# A helical minibinder against a Spirochaetales 8-oxo-dGTP diphosphatase

The site on this target, an 8-oxo-dGTP diphosphatase from Spirochaetales, posed a problem of mixed chemistry. Its strands exposed methionine, leucine, isoleucine and tyrosine, while the surrounding loops interleaved aromatic rings with basic and acidic groups. A binder had to cover the nonpolar surface without stripping water from charges that it could not pair.

Target sequence: MVDKIQMIGTAFLPIDKSNKKILVSKRSMNKKYFPGYWEVIGGNLEFGEDFTDCVIREVKEEINCNIKNLTHLHSRTMYLNDLMYITVAYYGEILEEPVFNKNEISEIKWITENEIDDFEFCPGDVELLKIGFKSIK

Starting minibinder, 85 residues: SSAAVKEASKKLRKFLSNHDPKTMTLEDFNEFADLISEFAYAIVDAKEDDDDDDDDDDEFDEDDLDEFAFYVGRAYEIQQRLKQQ

Predicted structure:
Amino acid sequence: MVDKIQMIGTAFLPIDKSNKKILVSKRSMNKKYFPGYWEVIGGNLEFGEDFTDCVIREVKEEINCNIKNLTHLHSRTMYLNDLMYITVAYYGEILEEPVFNKNEISEIKWITENEIDDFEFCPGDVELLKIGFKSIK
Amino acid sequence: SSAAVKEASKKLRKFLSNHDPKTMTLEDFNEFADLISEFAYAIVDAKEDDDDDDDDDDEFDEDDLDEFAFYVGRAYEIQQRLKQQ
Repeated sequence: MVDKIQMIGTAFLPIDKSNKKILVSKRSMNKKYFPGYWEVIGGNLEFGEDFTDCVIREVKEEINCNIKNLTHLHSRTMYLNDLMYITVAYYGEILEEPVFNKNEISEIKWITENEIDDFEFCPGDVELLKIGFKSIK
Repeated sequence: SSAAVKEASKKLRKFLSNHDPKTMTLEDFNEFADLISEFAYAIVDAKEDDDDDDDDDDEFDEDDLDEFAFYVGRAYEIQQRLKQQ
């Protein structure tokens, strides 16, 4: 079958509910594409993983944290001709101080909703952040 | 296969150098979507190629998947903007 392609990724928003903040990360300045853009944690679903397995793996790889209260936030599907791109987004609490992987991340920051516009985000991530802030009110 | 992934990537970079995402028209967006689909097909074809016996195979790498995901996100934002018009 050549006509249809489905691709699936996950996103994760670490929350600090008491201070109403979400953790965001800046792409490493050494990245080949789009260095210095801000983004949420995420990645492609690998064969054999559930969505939550993917989130747990990506969070461990990028910021070396375990997660508590992992909760579905939002799912969206983009249709581009014969392509379906599905994003399944979660939020939760990280259990350790993040130690980011400098090959992937150059900076991390806990931000408030009012600070979203202070940053240049990868496409699509502002929508997820706005939904995330609504969910932690 | 790997060459197709790199060529699709090149076409997309050239397209975006000539088209501003903030002002892209529906007609230009349809072309952008076609190019992204071409990239997606190239990735799928590269994974199905029986010539991936090399452990150091450079058919495509994580940077190509990164680039693909970024373009999908760009298309999503443009699509949302065009729906509001």

Nothing was measured in the laboratory: every structure and every effect described here was a computed prediction.

In the starting model, the binder's helix 2 lay against target Ile5 and the stretch from Leu80 to Leu83. Helix 3 spanned the strands and adjacent loops, and helix 1 reached target Tyr33. Each design made one substitution in the running best, initially the starting binder, and only improvements were carried forward.

## Helix 3 across the strands and loops

When introduced into the starting binder, p.Glu77Tyr impaired predicted binding. The binder's Glu77 had rested against target Pro123 and Gly124 and formed a hydrogen bond with the Gly124 backbone. Tyrosine kept only the proline contact, and binder Arg74 lost its own contact with that proline. The ring probably could not replace the carboxylate as a partner for the loop backbone.

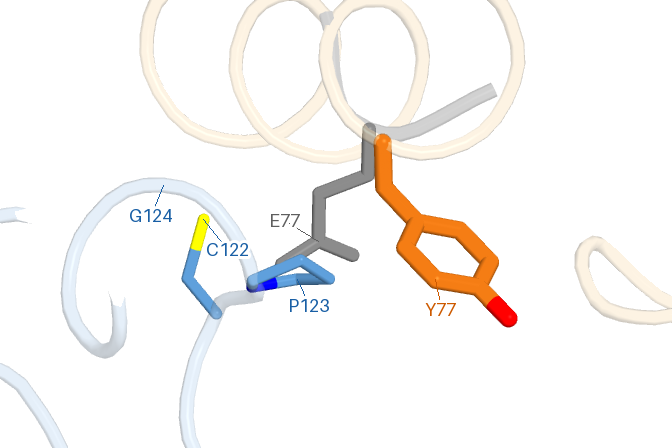
The p.Glu77Tyr substitution, with the old side chain gray, the new one orange, and target Cys122, Pro123 and Gly124 blue. Here and below, any dashes link polar atoms that lie close in one sampled model; the description keeps to bonds found in a majority of the models.

Put simply, p.Gln79Glu was predicted to make the binder hold the target more tightly, and this design became the running best. Glutamate stayed against target Met78 but gave up glutamine's hydrogen bond to the backbone of target Tyr79. Elsewhere, binder Leu65 reached target Asn44, while binder Arg13 and Ser37 lost hydrogen bonds. These changes did not readily explain the gain.

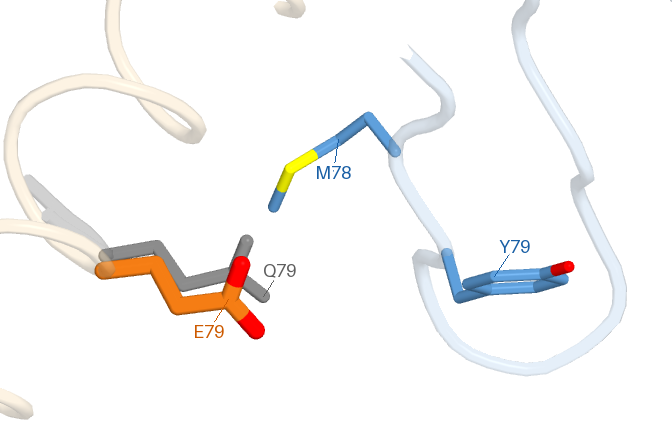
The p.Gln79Glu substitution beside target Met78 and Tyr79.

The verdict on p.Glu67Lys was that it seemed to hurt modelled binding. Lysine kept glutamate's contact with target Tyr33 and added target Phe34, which binder Tyr71 ceased to touch. Since that target loop also carried Lys31 and Lys32, an acidic side chain may have suited its positive charge better.

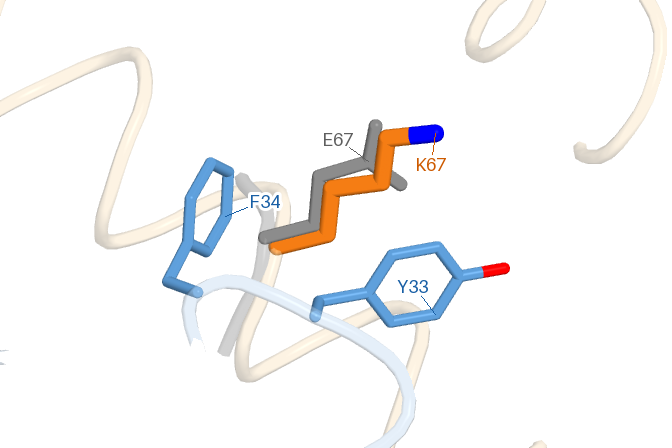
The p.Glu67Lys substitution with target Tyr33 and Phe34.

For p.Phe70Ile, predicted binding moved in neither direction, so phenylalanine stayed. The binder's ring had lain among target Phe34, Tyr37, Cys122 and Pro123, whereas isoleucine reached only Phe34 and Cys122. A smaller hydrophobic group apparently sufficed, although a regained hydrogen bond from binder Arg13 to target Tyr33 may have offset a loss.

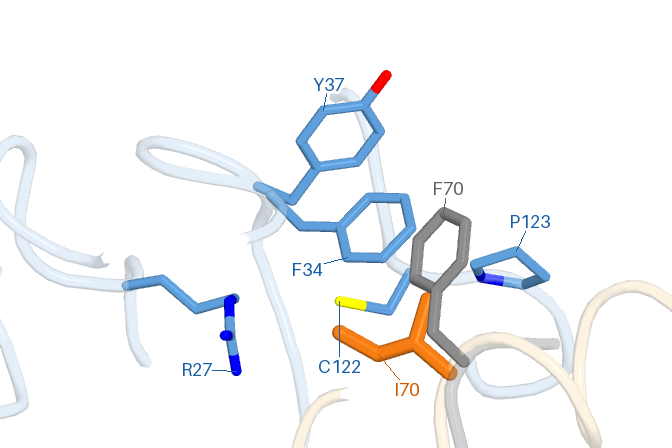
The p.Phe70Ile substitution among target Arg27, Phe34, Tyr37, Cys122 and Pro123.

Introducing p.Phe68Ala severely impaired predicted binding. The binder's Phe68 had covered target Met7, Leu83 and Tyr85, a largely nonpolar patch on the strands, and alanine only grazed Met7. Binder Ala69 came against target Tyr85, but a methyl group was presumably a poor replacement for the broad face of an aromatic ring.

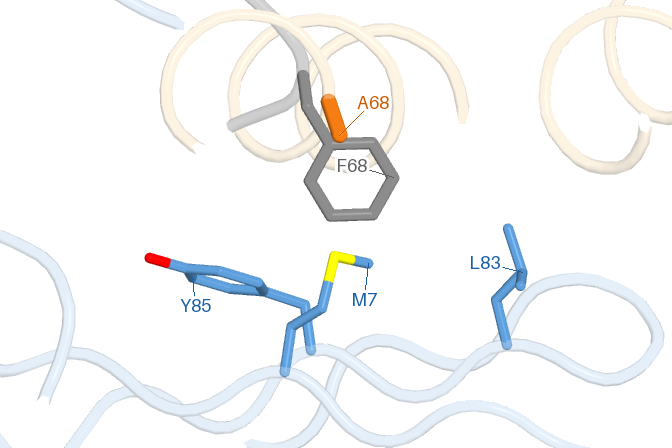
The p.Phe68Ala substitution facing target Met7, Leu83 and Tyr85.

In plain terms, p.Leu65Ile left the binder's expected grip about as before, and it was not kept. Both isomers rested against target Asn44. Moving the branch point changed neither size nor polarity appreciably, and this contact seemed indifferent to the difference in shape.

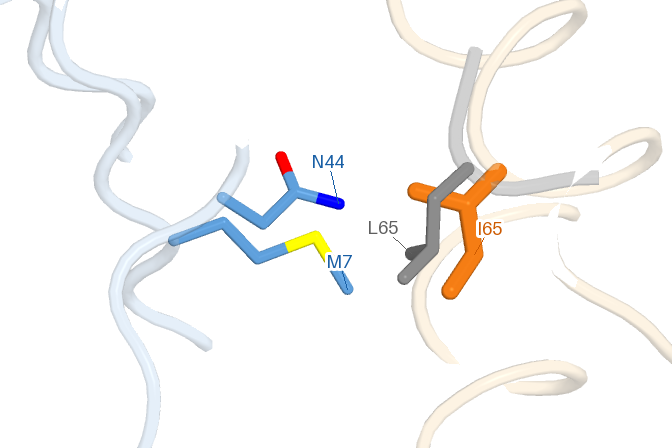
The p.Leu65Ile substitution near target Met7 and Asn44.

The assessment of p.Ala75Leu was that it seemed to hurt computed binding badly. The binder's alanine had sat against target Leu80, and leucine touched target Met78 as well. However, binder Ala33 lost its contact with that Leu80, and binder Asp66 lost its salt bridge to target Lys31. The added bulk probably wedged apart surfaces that had fitted closely.

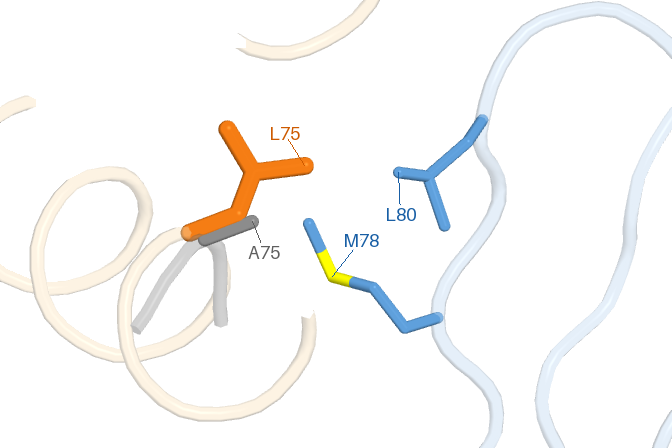
The p.Ala75Leu substitution against target Met78 and Leu80.

## Helix 2 and the surface around target Leu83

With p.Asp34Ala, predicted binding went neither up nor down, and the running best stood. The binder's aspartate had formed a hydrogen bond with target Asn81, which alanine scarcely reached. Binder Ser37 gained a hydrogen bond to the backbone of target Asp82. Either this compensated, or the original bond was worth little, as is common where water competes for polar groups.

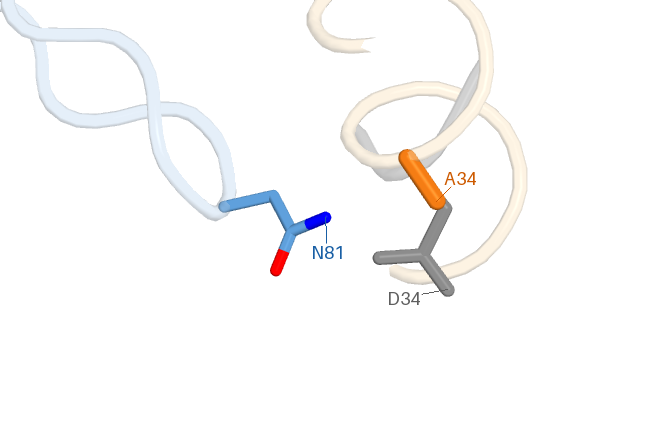
The p.Asp34Ala substitution next to target Asn81.

Once placed in the running best, p.Ala40Lys greatly weakened modelled binding. Alanine had touched target Leu83, and lysine added target Ile5 and a hydrogen bond to the backbone of target Asp3. The neighbouring binder Tyr41 lost those same interactions, which suggested that the long, charged side chain had crowded an already occupied space.

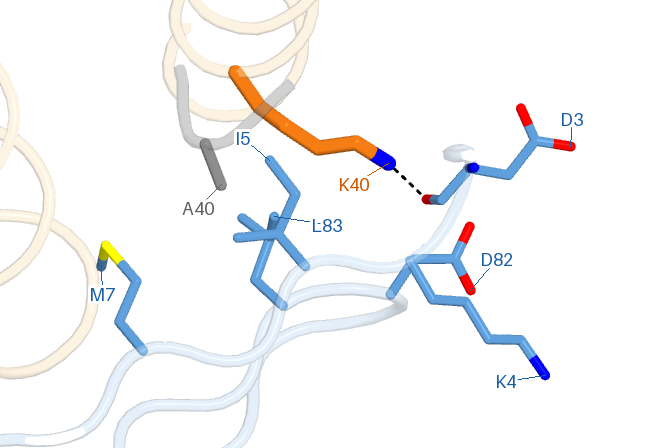
The p.Ala40Lys substitution with target residues including Asp3, Ile5 and Leu83.

Simply stated, the binder with p.Tyr41Phe was predicted to stick about as well as the running best, which kept its tyrosine. Removing the hydroxyl eliminated hydrogen bonds to target Asp82 and the backbone of target Asp3. The ring still lay against target Asp3, Ile5 and Asp82, and exchanged Val2 for Lys4. The hydrogen bonds therefore appeared dispensable.

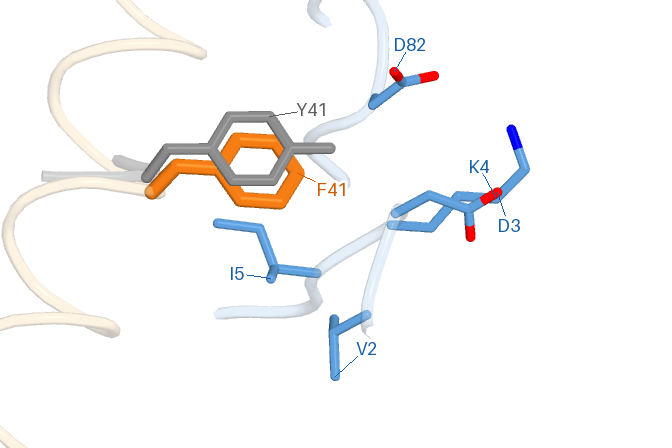
The p.Tyr41Phe substitution beside target Val2, Asp3, Lys4, Ile5 and Asp82.

As for p.Ser37Arg, it seemed to harm predicted binding. The binder's serine had nestled against target Asn81, while arginine merely brushed target Val2, Asn81 and Leu83. Binder Asp34 also lost its hydrogen bond to target Asn81. The long side chain found no salt bridge and may have disturbed the fit along this turn.

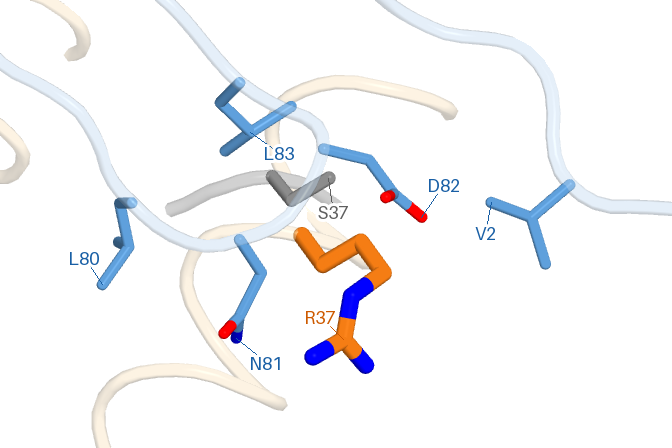
The p.Ser37Arg substitution near target Val2 and the stretch from Leu80 to Leu83.

The direction of computed binding for p.Phe68Asp was steeply downward. On helix 3, aspartate touched target Tyr85 and formed a hydrogen bond with it, but abandoned the ring's contacts with target Met7 and Leu83. As with alanine, lost nonpolar coverage was the likely cause, perhaps compounded by the cost of partly burying a charge.

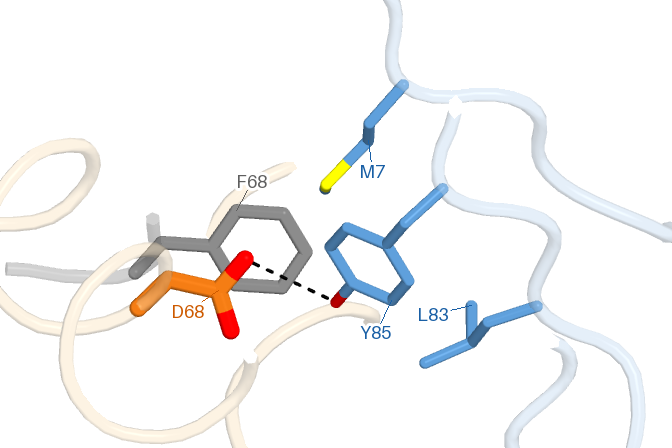
The p.Phe68Asp substitution facing target Met7, Leu83 and Tyr85.

When built into the binder, p.Ala40Leu sharply reduced predicted binding. Leucine extended alanine's contact with target Leu83 to Ile5 and Met7, while binder Tyr41 parted from target Asp82. Leucine matched this hydrophobic surface chemically and yet fared as poorly as lysine, pointing to size as their shared problem.

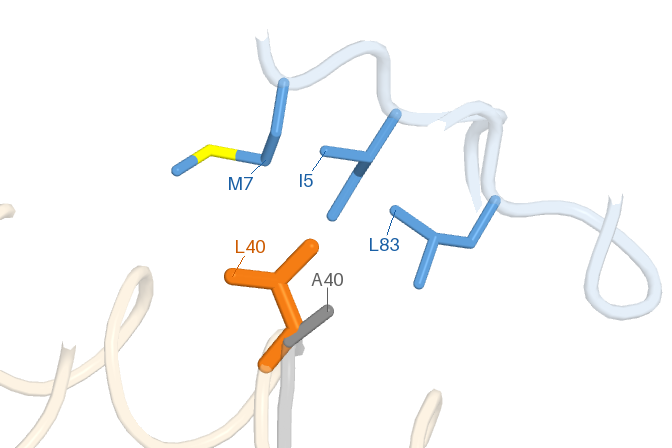
The p.Ala40Leu substitution among target Ile5, Met7 and Leu83.

## The target's Tyr33 loop and strand face

In short, p.Ser9Phe was expected to make the binder stick less tightly. The serine, on helix 1, had hardly reached target Tyr33, and phenylalanine settled against it. Pairing aromatic rings is often favorable, and no attractive contact disappeared elsewhere, so the contacts left this decline unexplained.

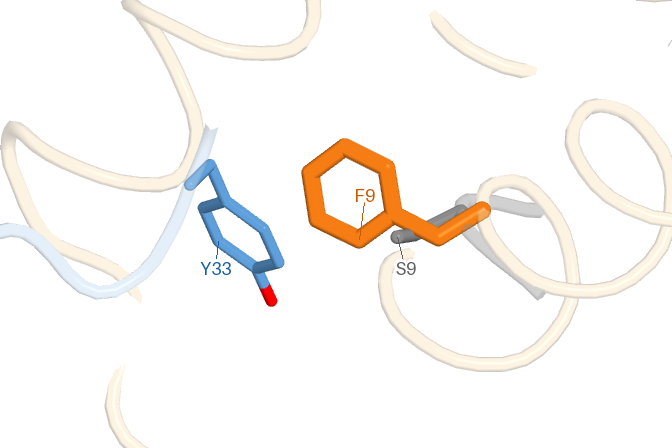
The p.Ser9Phe substitution beside target Tyr33.

The finding for p.Ala40Ile was that it seemed to do great harm to modelled binding. Isoleucine retained the contact with target Leu83 and added target Ile5, but binder Val44 lost touch with that Ile5, and binder Tyr41 with target Asp82. Like lysine and leucine, it probably held helix 2 away from a surface that alanine let it approach.

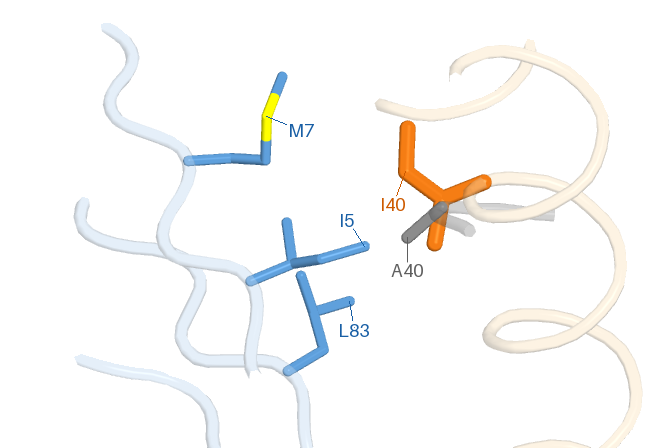
The p.Ala40Ile substitution against target Ile5, Met7 and Leu83.

For p.Glu67Phe, the predicted trend in binding was strongly downward. Both side chains lay against target Tyr33, but contacts shifted elsewhere, including loss of the hydrogen bond between binder Asp34 and target Asn81. Together with the lysine result, this suggested a benefit from negative charge near the basic loop. Binder Glu67 had made no salt bridge, however, and the contacts did not account for so large a drop.

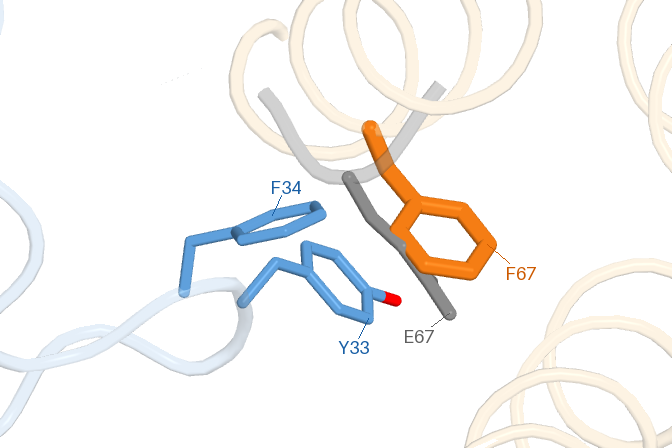
The p.Glu67Phe substitution with target Tyr33 and Phe34.

## Around target Leu80 and Pro123

Introduced into the running best, p.Ala75Met drastically impaired predicted binding. The binder's alanine had fitted against target Leu80, but the methionine variant could not be placed reliably on the target, so its contacts could not be interpreted. A lack of room, as inferred for leucine, was a plausible explanation.

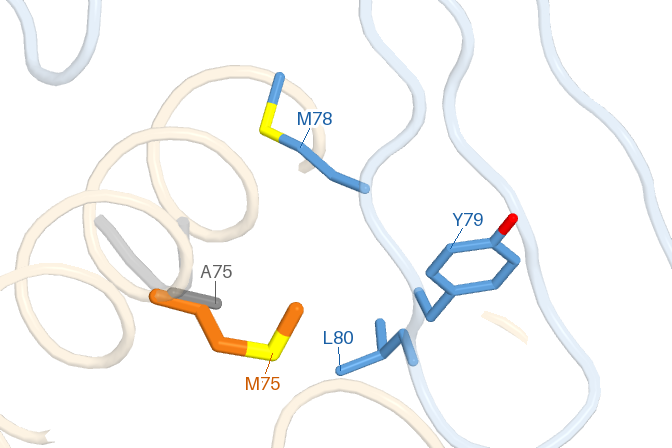
The p.Ala75Met substitution with target Met78, Tyr79 and Leu80.

Put plainly, p.Arg74Leu tightened the binder's predicted hold, and it joined p.Gln79Glu in the running best. Both arginine and leucine reached from helix 3 to target Pro123. Leucine may have suited the nonpolar proline ring by covering it without bringing a charge along. Binder Arg13 also recovered its hydrogen bond to target Tyr33, so the benefit need not have been wholly local.

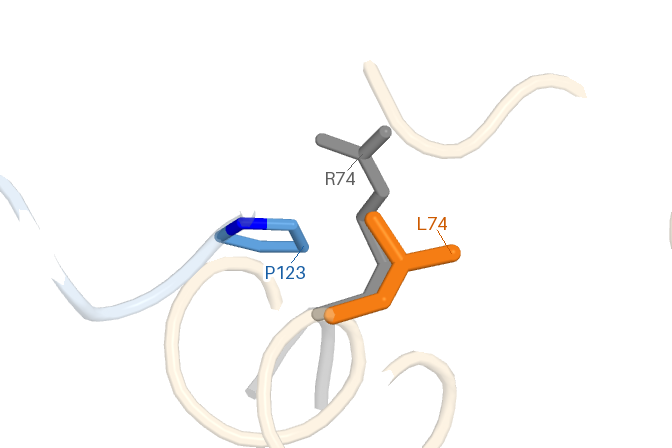
The p.Arg74Leu substitution next to target Pro123.

The verdict on p.Ala33Asn was that it seemed to hurt computed binding severely, and it was discarded. The binder's alanine, on helix 2, had pressed against target Leu80, whereas asparagine only skimmed target Leu80 and Asn81. A larger, polar amide was probably a poor match for this close hydrophobic contact.

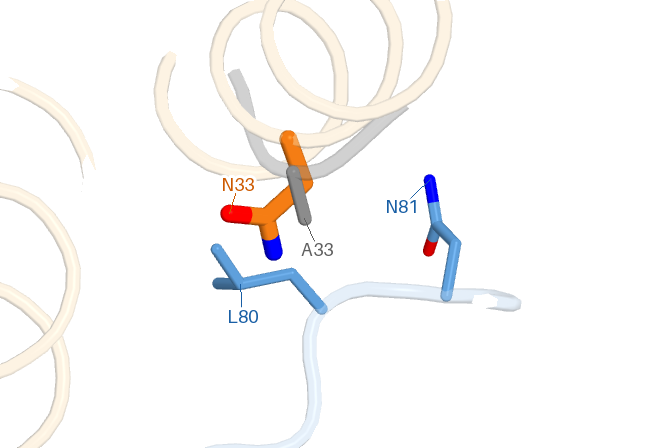
The p.Ala33Asn substitution near target Leu80 and Asn81.

## The whole interface

The best design overall carried p.Gln79Glu and p.Arg74Leu. Its predicted binding was far better than that of the starting binder, and its interface was modelled with confidence.

Final sequence: SSAAVKEASKKLRKFLSNHDPKTMTLEDFNEFADLISEFAYAIVDAKEDDDDDDDDDDEFDEDDLDEFAFYVGLAYEIEQRLKQQ

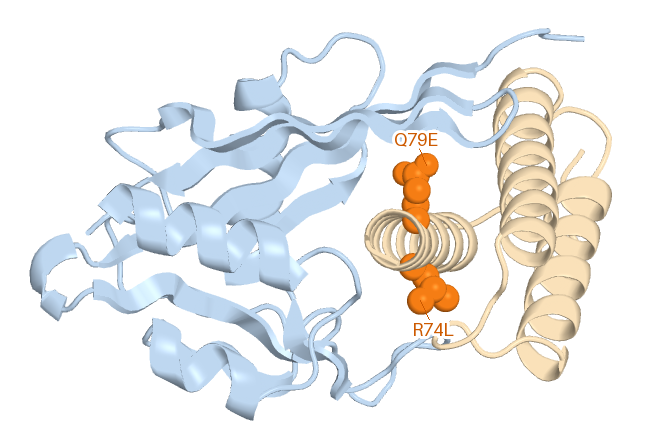
The final complex, with the target pale blue, the binder pale orange, and the side chains from p.Arg74Leu and p.Gln79Glu as orange spheres.

The predictions favored a large hydrophobic side chain at binder position 68, where phenylalanine covered target Met7, Leu83 and Tyr85. They also favored small nonpolar residues where the helices approached the strands: binder Ala33 and Ala75 at target Leu80, and binder Ala40 at target Leu83.

Around this core, the preferred binder residues were leucine at 74, glutamate at 67, 77 and 79, and serine over the bulky alternatives tried at 9 and 37. Binder positions 34, 41, 65 and 70 each tolerated the one replacement tested. Binder Asp66 formed salt bridges with target Arg27 and Lys31, and binder Tyr76 a hydrogen bond with target Glu127, but neither was varied, so their importance remained unknown.

The predictions argued against shrinking or charging the binder's Phe68, removing its acids at 67 and 77, and enlarging its alanines at 33, 40 and 75. Bigger side chains at those alanines often touched more of the target, yet every one tried left predicted binding much weaker.